A binder at this site faces a mixed chemical problem: a helix carrying acidic side chains lies beside a loop with exposed nonpolar groups and a strand whose backbone can form hydrogen bonds. The target is an Asp23/Gls24 family envelope stress response protein from Streptomycetaceae, and the binder is a nanobody. All structures and shifts in binding described here are predictions, not measurements.

Target sequence: MNPMTGSPQERGTELAVARAVAAVPGVAYLSPRLTDRLRSRTAPGVTVRLHTAPDRWEVAIALAVRTGHQAARTAQQVREAVTEAVHSTYPQTLTTPVRVTVTVTAIV

Starting nanobody: QLQLVESGGGLVQAGGSMRLSCAASGSFSRYVMGWHRQAPGKQRELVAVIRSGTIVYDDSVKGRFTISRDNTKNTVYLQMNSLKVEDTAVYYCARLYVANTAKYYWGQGTQVTVSS

Folding the sequences together gives this model.
Amino acid sequence: MNPMTGSPQERGTELAVARAVAAVPGVAYLSPRLTDRLRSRTAPGVTVRLHTAPDRWEVAIALAVRTGHQAARTAQQVREAVTEAVHSTYPQTLTTPVRVTVTVTAIV
Amino acid sequence: QLQLVESGGGLVQAGGSMRLSCAASGSFSRYVMGWHRQAPGKQRELVAVIRSGTIVYDDSVKGRFTISRDNTKNTVYLQMNSLKVEDTAVYYCARLYVANTAKYYWGQGTQVTVSS
Repeated sequence: MNPMTGSPQERGTELAVARAVAAVPGVAYLSPRLTDRLRSRTAPGVTVRLHTAPDRWEVAIALAVRTGHQAARTAQQVREAVTEAVHSTYPQTLTTPVRVTVTVTAIV
Repeated sequence: QLQLVESGGGLVQAGGSMRLSCAASGSFSRYVMGWHRQAPGKQRELVAVIRSGTIVYDDSVKGRFTISRDNTKNTVYLQMNSLKVEDTAVYYCARLYVANTAKYYWGQGTQVTVSS
């Protein structure tokens, strides 16, 4: 397995996460990251990993925040939306923690 | 200051039905809510959990147990049908916050005893 491509669970979750992030009012757009160039990505600006020992989801989001919205509040709303999207996509992990890292690349 | 109060447990014959309730003193709209059980000498195990419209059951209870919630009453329910002796356990209501780390808040538990 190429470690850069992620599992089917991780890749399927990236699409759901991207949609959920884009729906948050303060998010202007997802920002492609340089590491995305090394991968076949279906959702640039979103990276999802499911780890074991201990079980956890790790989600990295790069986004731009709209002018008129607070970056911190938008990031918190994104973390909540992402957690819901992850657990809705793979319900068997409903009790698995979701760690979300949000990078704000611009305010536009 | 969160309180989770379980009710509805007791003695029931195998094949029977029972409904458990868990009332929360605060809102649980953004939390995973559910039921775990602990039989004597065993570890506590997940029975059913719910968040919004997403539900997960342990394989041993699928088709027999139904979890539901009433957000206006901050109450979660477990309808248990076709009960078996192996369902005998203390049933705990739980509220779980899963952002970054898992934090469990447990009720005191209610005994369910299924007799043959």

Numbering runs sequentially along each chain, not by an antibody scheme. Each variant is built on and compared with the template, the best design so far. The first template is the starting nanobody, which cannot be reliably placed on the target.

Changing Val32 to Phe in CDR1, with Asn100 to Glu and Tyr104 to Thr in CDR3, is predicted to impair binding. Neither design has a dependable pose, so contacts cannot say why.

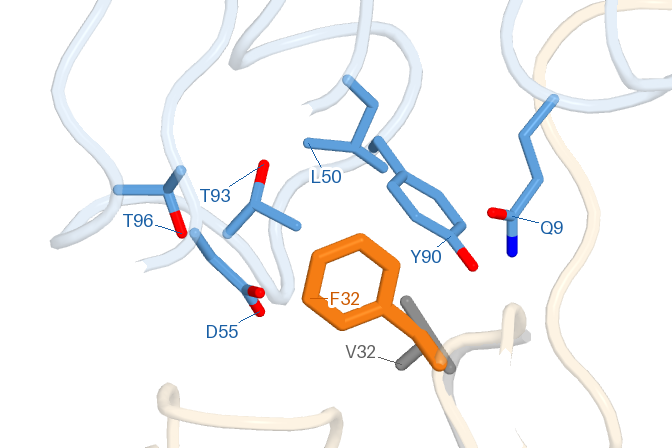
Val32 to Phe, with the old binder overlaid on the new pose, shows the old side chain in gray, the new in orange, and target residues including Tyr90 and Thr93 in blue. Each close-up shows one of several predicted models, with close polar atoms joined by dashes; the text goes by what most predictions agree on, which may be fewer bonds.

Arg51 to Ala, in CDR2, is computed to be unfavorable. A positive charge is removed, but with the placement still uncertain, no lost partner can be identified.

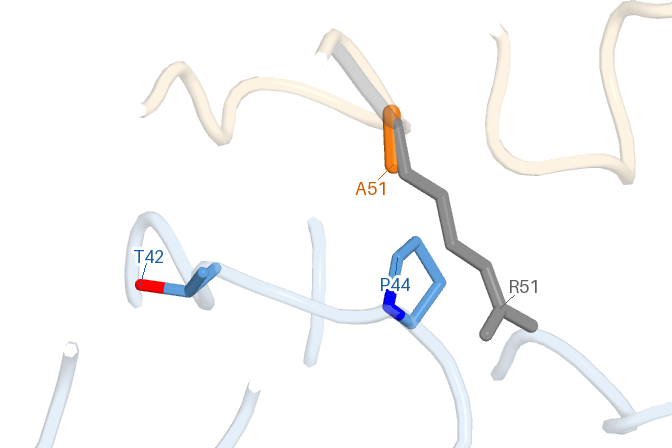
Arg51 to Ala, with the old binder overlaid on the new pose, near target Thr42 and Pro44.

Ala99 to Phe, in CDR3, is predicted to improve binding and enters the template. A credible pose now emerges, with the ring against Glu80 and Thr83 of the target helix. It probably covers the nonpolar parts of those side chains, which a methyl group would struggle to reach.

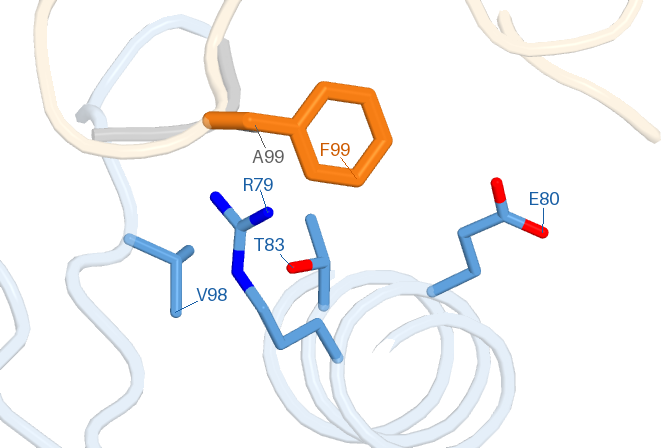
Ala99 to Phe, with target Arg79, Glu80 and Thr83.

Val49 to Ala, in CDR2, outperforms the template in silico and is kept. Valine rests against target Leu94 and Thr95, whereas alanine only grazes them, so the contacts do not explain the gain.

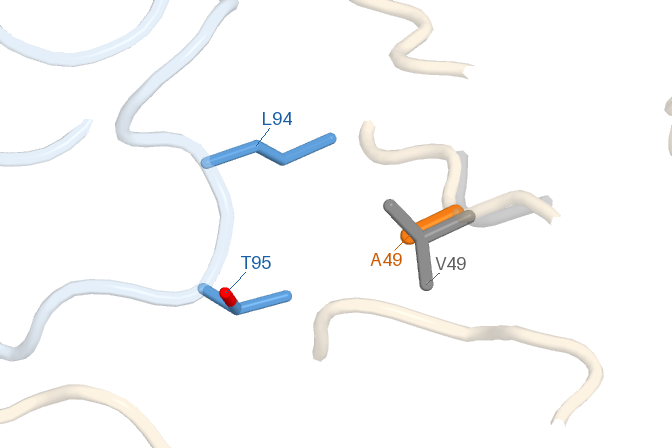
Val49 to Ala, with target Leu94 and Thr95.

Combining Arg30 to Gly in CDR1 with Phe99 to Leu and Ala102 to Leu in CDR3 gives a poorer predicted binder. Positions 30 and 99 both lose touch with target Glu80, which may be the cost. Leu99 still meets target Thr83, now joined by binder Arg51, and Leu102 lies on target Pro97 as alanine does.

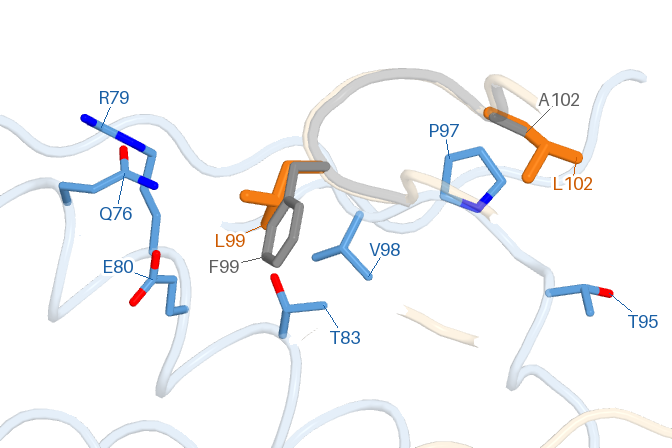
Phe99 to Leu and Ala102 to Leu, with target Glu80, Thr83 and Pro97.

Ile50 to Leu, Ser52 to His and Val56 to Leu, all in CDR2, are together expected to enhance affinity and are carried forward. His52 keeps serine's hydrogen bond to target Glu84 and adds packing against it. Leu56 reaches target Gln92 as well as Leu94, while position 50 remains marginal. Broader coverage plausibly helps, though no single change can be credited.

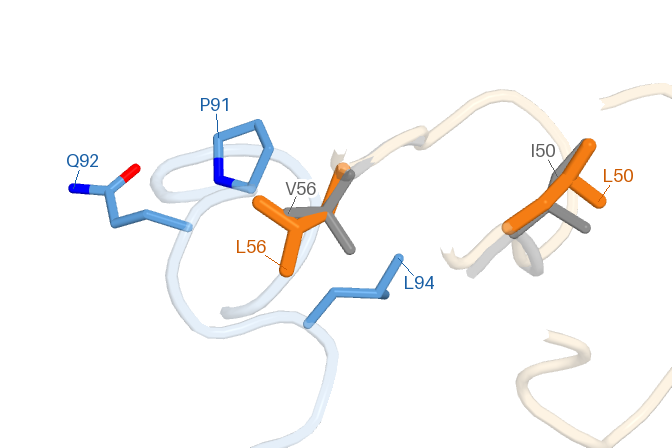
Val56 to Leu and Ile50 to Leu, with target Pro91, Gln92 and Leu94.

Ala102 to Met, in CDR3, underperforms in silico. Either side chain sits on target Pro97, so the longer, more flexible methionine seems to add bulk without finding another partner.

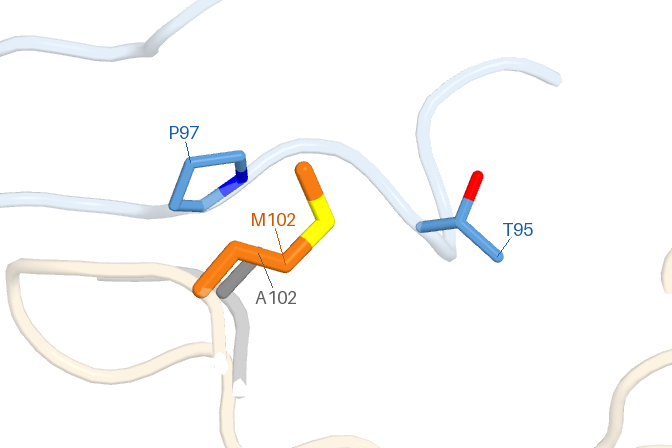
Ala102 to Met, with target Thr95 and Pro97.

His52 to Ser in CDR2, with Leu96 to Ile and Phe99 to Glu in CDR3, is computed to be roughly neutral, and the template stands. Target Glu84 loses its hydrogen bond with binder residue 52 and its salt bridge with binder Arg51. Packing on target Glu80, Thr83 and Thr95 also fades. The contacts leave unexplained why these losses cost so little.

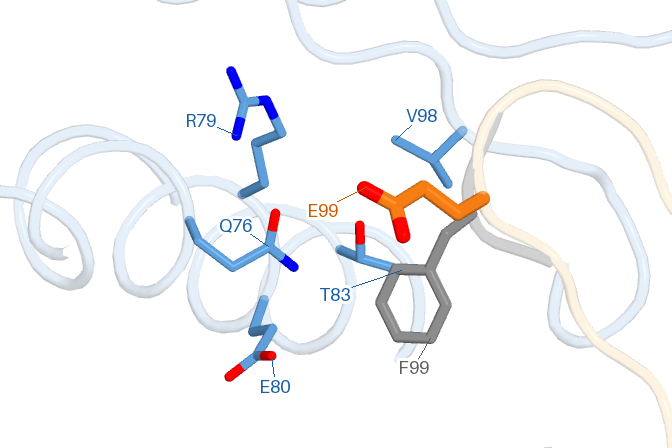
Phe99 to Glu, with target Gln76, Glu80, Thr83 and Val98.

Arg51 to Lys, Thr54 to Asp and Leu56 to Ile, in CDR2, are expected to reduce affinity sharply. In the template, Arg51 pairs with target Glu84, while Thr54 and Leu56 cover the target loop at Pro91, Gln92 and Leu94. The variant has no reliable pose. A carboxylate beside that largely nonpolar patch is one possible cause, and lysine's shorter reach is another.

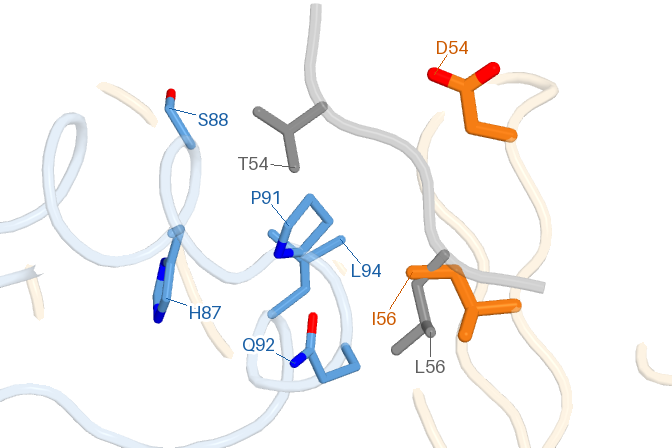
Leu56 to Ile and Thr54 to Asp, with target Pro91, Gln92 and Leu94.

Thr54 to Gln in CDR2, with Val98 to Tyr and Asn100 to Leu in CDR3, makes a much poorer predicted binder. In the template, binder residues 98 and 100 form backbone hydrogen bonds with the target's own Val98, and binder Val98 leans on target His87. The variant cannot be placed with confidence, perhaps because larger side chains crowd this close approach.

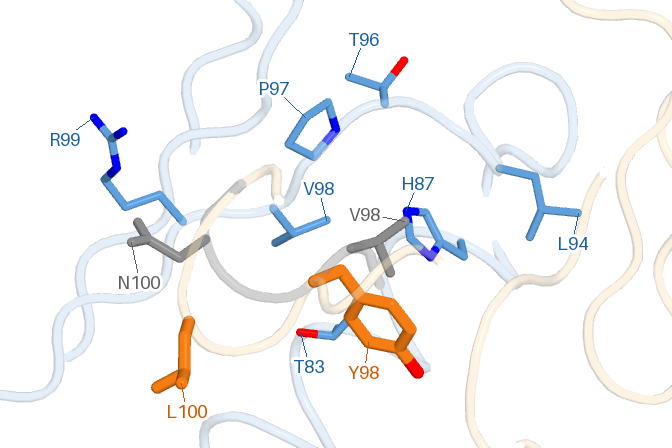
Val98 to Tyr and Asn100 to Leu, with target His87, Val98 and Arg99.

Arg30 to Gln, Ile55 to Met and Asn100 to Leu, one in each CDR, are computed to be strongly unfavorable. Leu100 preserves the backbone bond and adds contact with target Arg99, and position 55 stays peripheral. The clearest loss, and a likely contributor, is the salt bridge that Arg30 makes to target Glu80 in this template, which neutral glutamine cannot replace.

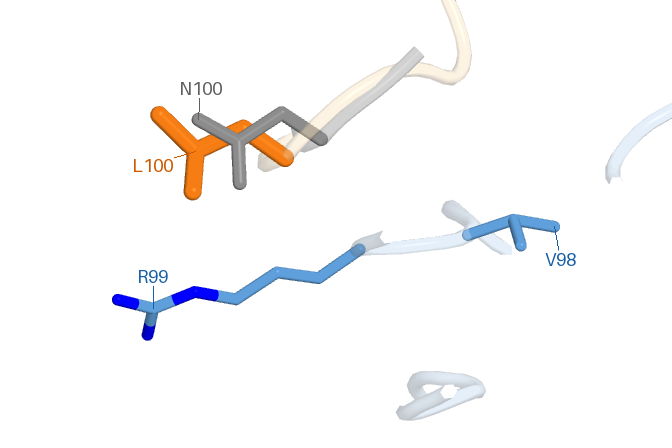
Asn100 to Leu, with target Val98 and Arg99.

Val32 to Thr, Ile55 to Trp and Val98 to Gln, again one per CDR, are predicted to impair binding severely. Yet contacts grow: Thr32 adds a hydrogen bond to the backbone of target Leu94, and Gln98 bonds to the target backbone from Leu94 to Thr96. Trp55 merely brushes the loop. Burying polar groups in place of valines may cost more in lost hydration than the new bonds repay.

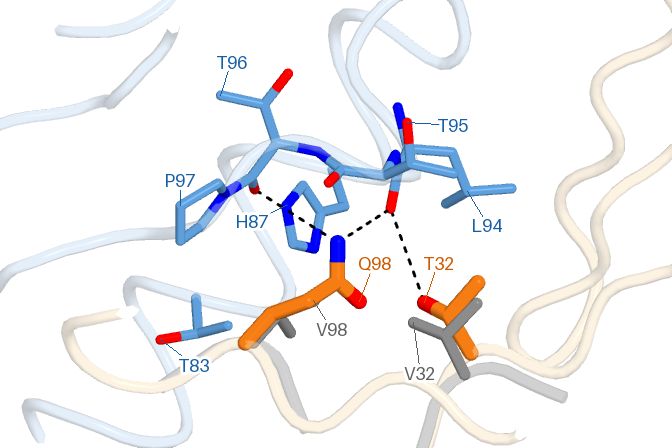
Val98 to Gln and Val32 to Thr, with target His87, Leu94, Thr95 and Thr96.

Ala49 to Val in CDR2, with Leu96 to Ile and Tyr97 to Asn in CDR3, yields a better predicted binder, which becomes the template. Val49 regains its packing on target Leu94 and Thr95, Ile96 draws back from Thr95, and neither residue at 97 holds a lasting target contact. Since alanine is preferred at 49 in the earlier single change, the restored packing cannot simply be given the credit.

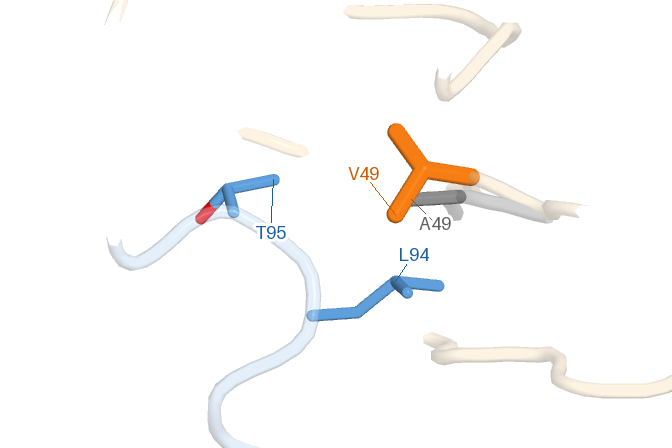
Ala49 to Val, with target Leu94 and Thr95.

Phe99 to Glu, this time alone, is expected to reduce affinity. The ring's packing on target Glu80 and Thr83 gives way to glancing contact with target Gln76 and Val98, and binder Thr54 loses a hydrogen bond to target Ser88. A negative charge probably suits this acidic stretch of helix less well than an aromatic ring.

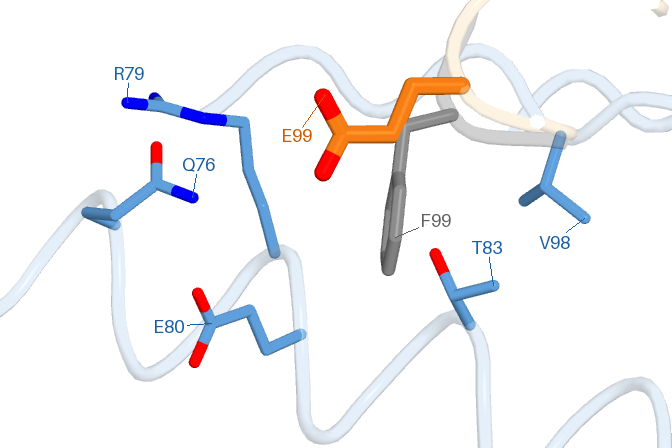
Phe99 to Glu, with target Gln76, Glu80, Thr83 and Val98.

Thr54 to Ile in CDR2, with Val98 to Pro and Phe99 to Glu in CDR3, underperforms by a wide margin in silico. Ile54 touches more of the target but lacks the hydroxyl that bonds to Ser88. Pro98 keeps a backbone bond while shifting from target His87 and Thr95 to Thr83, and Glu99 only skims the helix. These losses may add up.

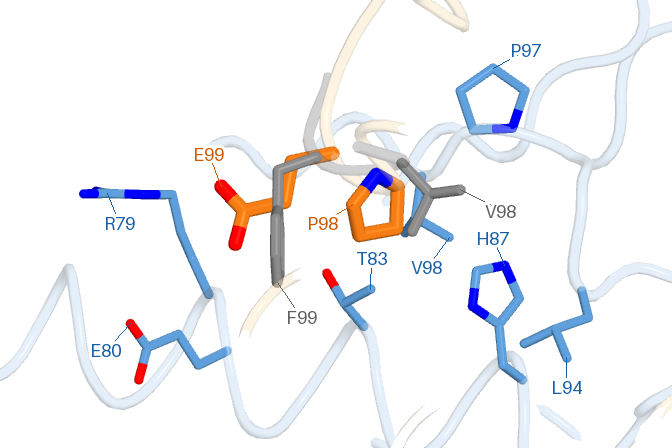
Val98 to Pro and Phe99 to Glu, with target Glu80, Thr83 and His87.

Val49 to Ala and Thr54 to Ile in CDR2, with Val98 to Asp in CDR3, are computed to be highly unfavorable. Ala49 retreats from the target loop, Ile54 forfeits the bond to target Ser88, and Asp98 trades target His87 and Thr95 for Thr83. Binder His52 also loses its hydrogen bond and Phe99 its packing, suggesting that the disturbance spreads across the interface.

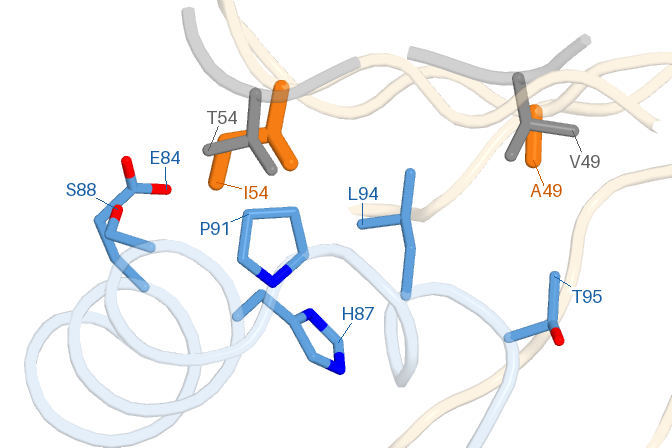
Thr54 to Ile and Val49 to Ala, with target Ser88, Pro91, Leu94 and Thr95.

The best design overall carries Ile50 to Leu, Ser52 to His, Val56 to Leu, Leu96 to Ile, Tyr97 to Asn and Ala99 to Phe. It is a far better predicted binder than the start, with a confidently modelled interface.

Its sequence: QLQLVESGGGLVQAGGSMRLSCAASGSFSRYVMGWHRQAPGKQRELVAVLRHGTILYDDSVKGRFTISRDNTKNTVYLQMNSLKVEDTAVYYCARINVFNTAKYYWGQGTQVTVSS

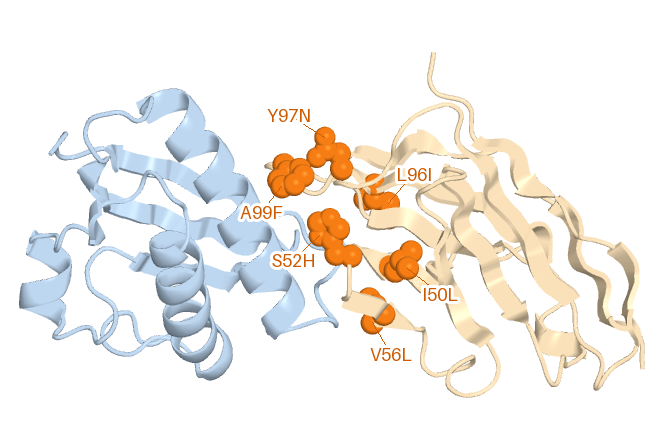
The whole complex, with the target pale blue, the binder pale orange and side chains that differ from the start as orange spheres.

Against the target helix, the predictions favor arginines at binder positions 30 and 51 to pair with Glu80 and Glu84, a hydrogen-bonding residue such as histidine at 52, and phenylalanine at 99, the choice best supported by single changes. Around target Leu94, they favor aliphatic side chains at binder positions 32 and 56, a small nonpolar one at 49, and threonine at 54, which both packs and bonds to target Ser88. Along the target strand, they favor backbone pairing through binder Val98 and Asn100, with a compact alanine at 102 over target Pro97.

They disfavor extra bulk at 102, glutamate as a lone change at 99, and loss of either arginine. Every variant replacing binder Thr54 or Val98 is a much poorer predicted binder, although those changes, like the ones at Arg30, always come with others. Trading these compact side chains for larger or charged ones is therefore best avoided, even when the model shows added contacts.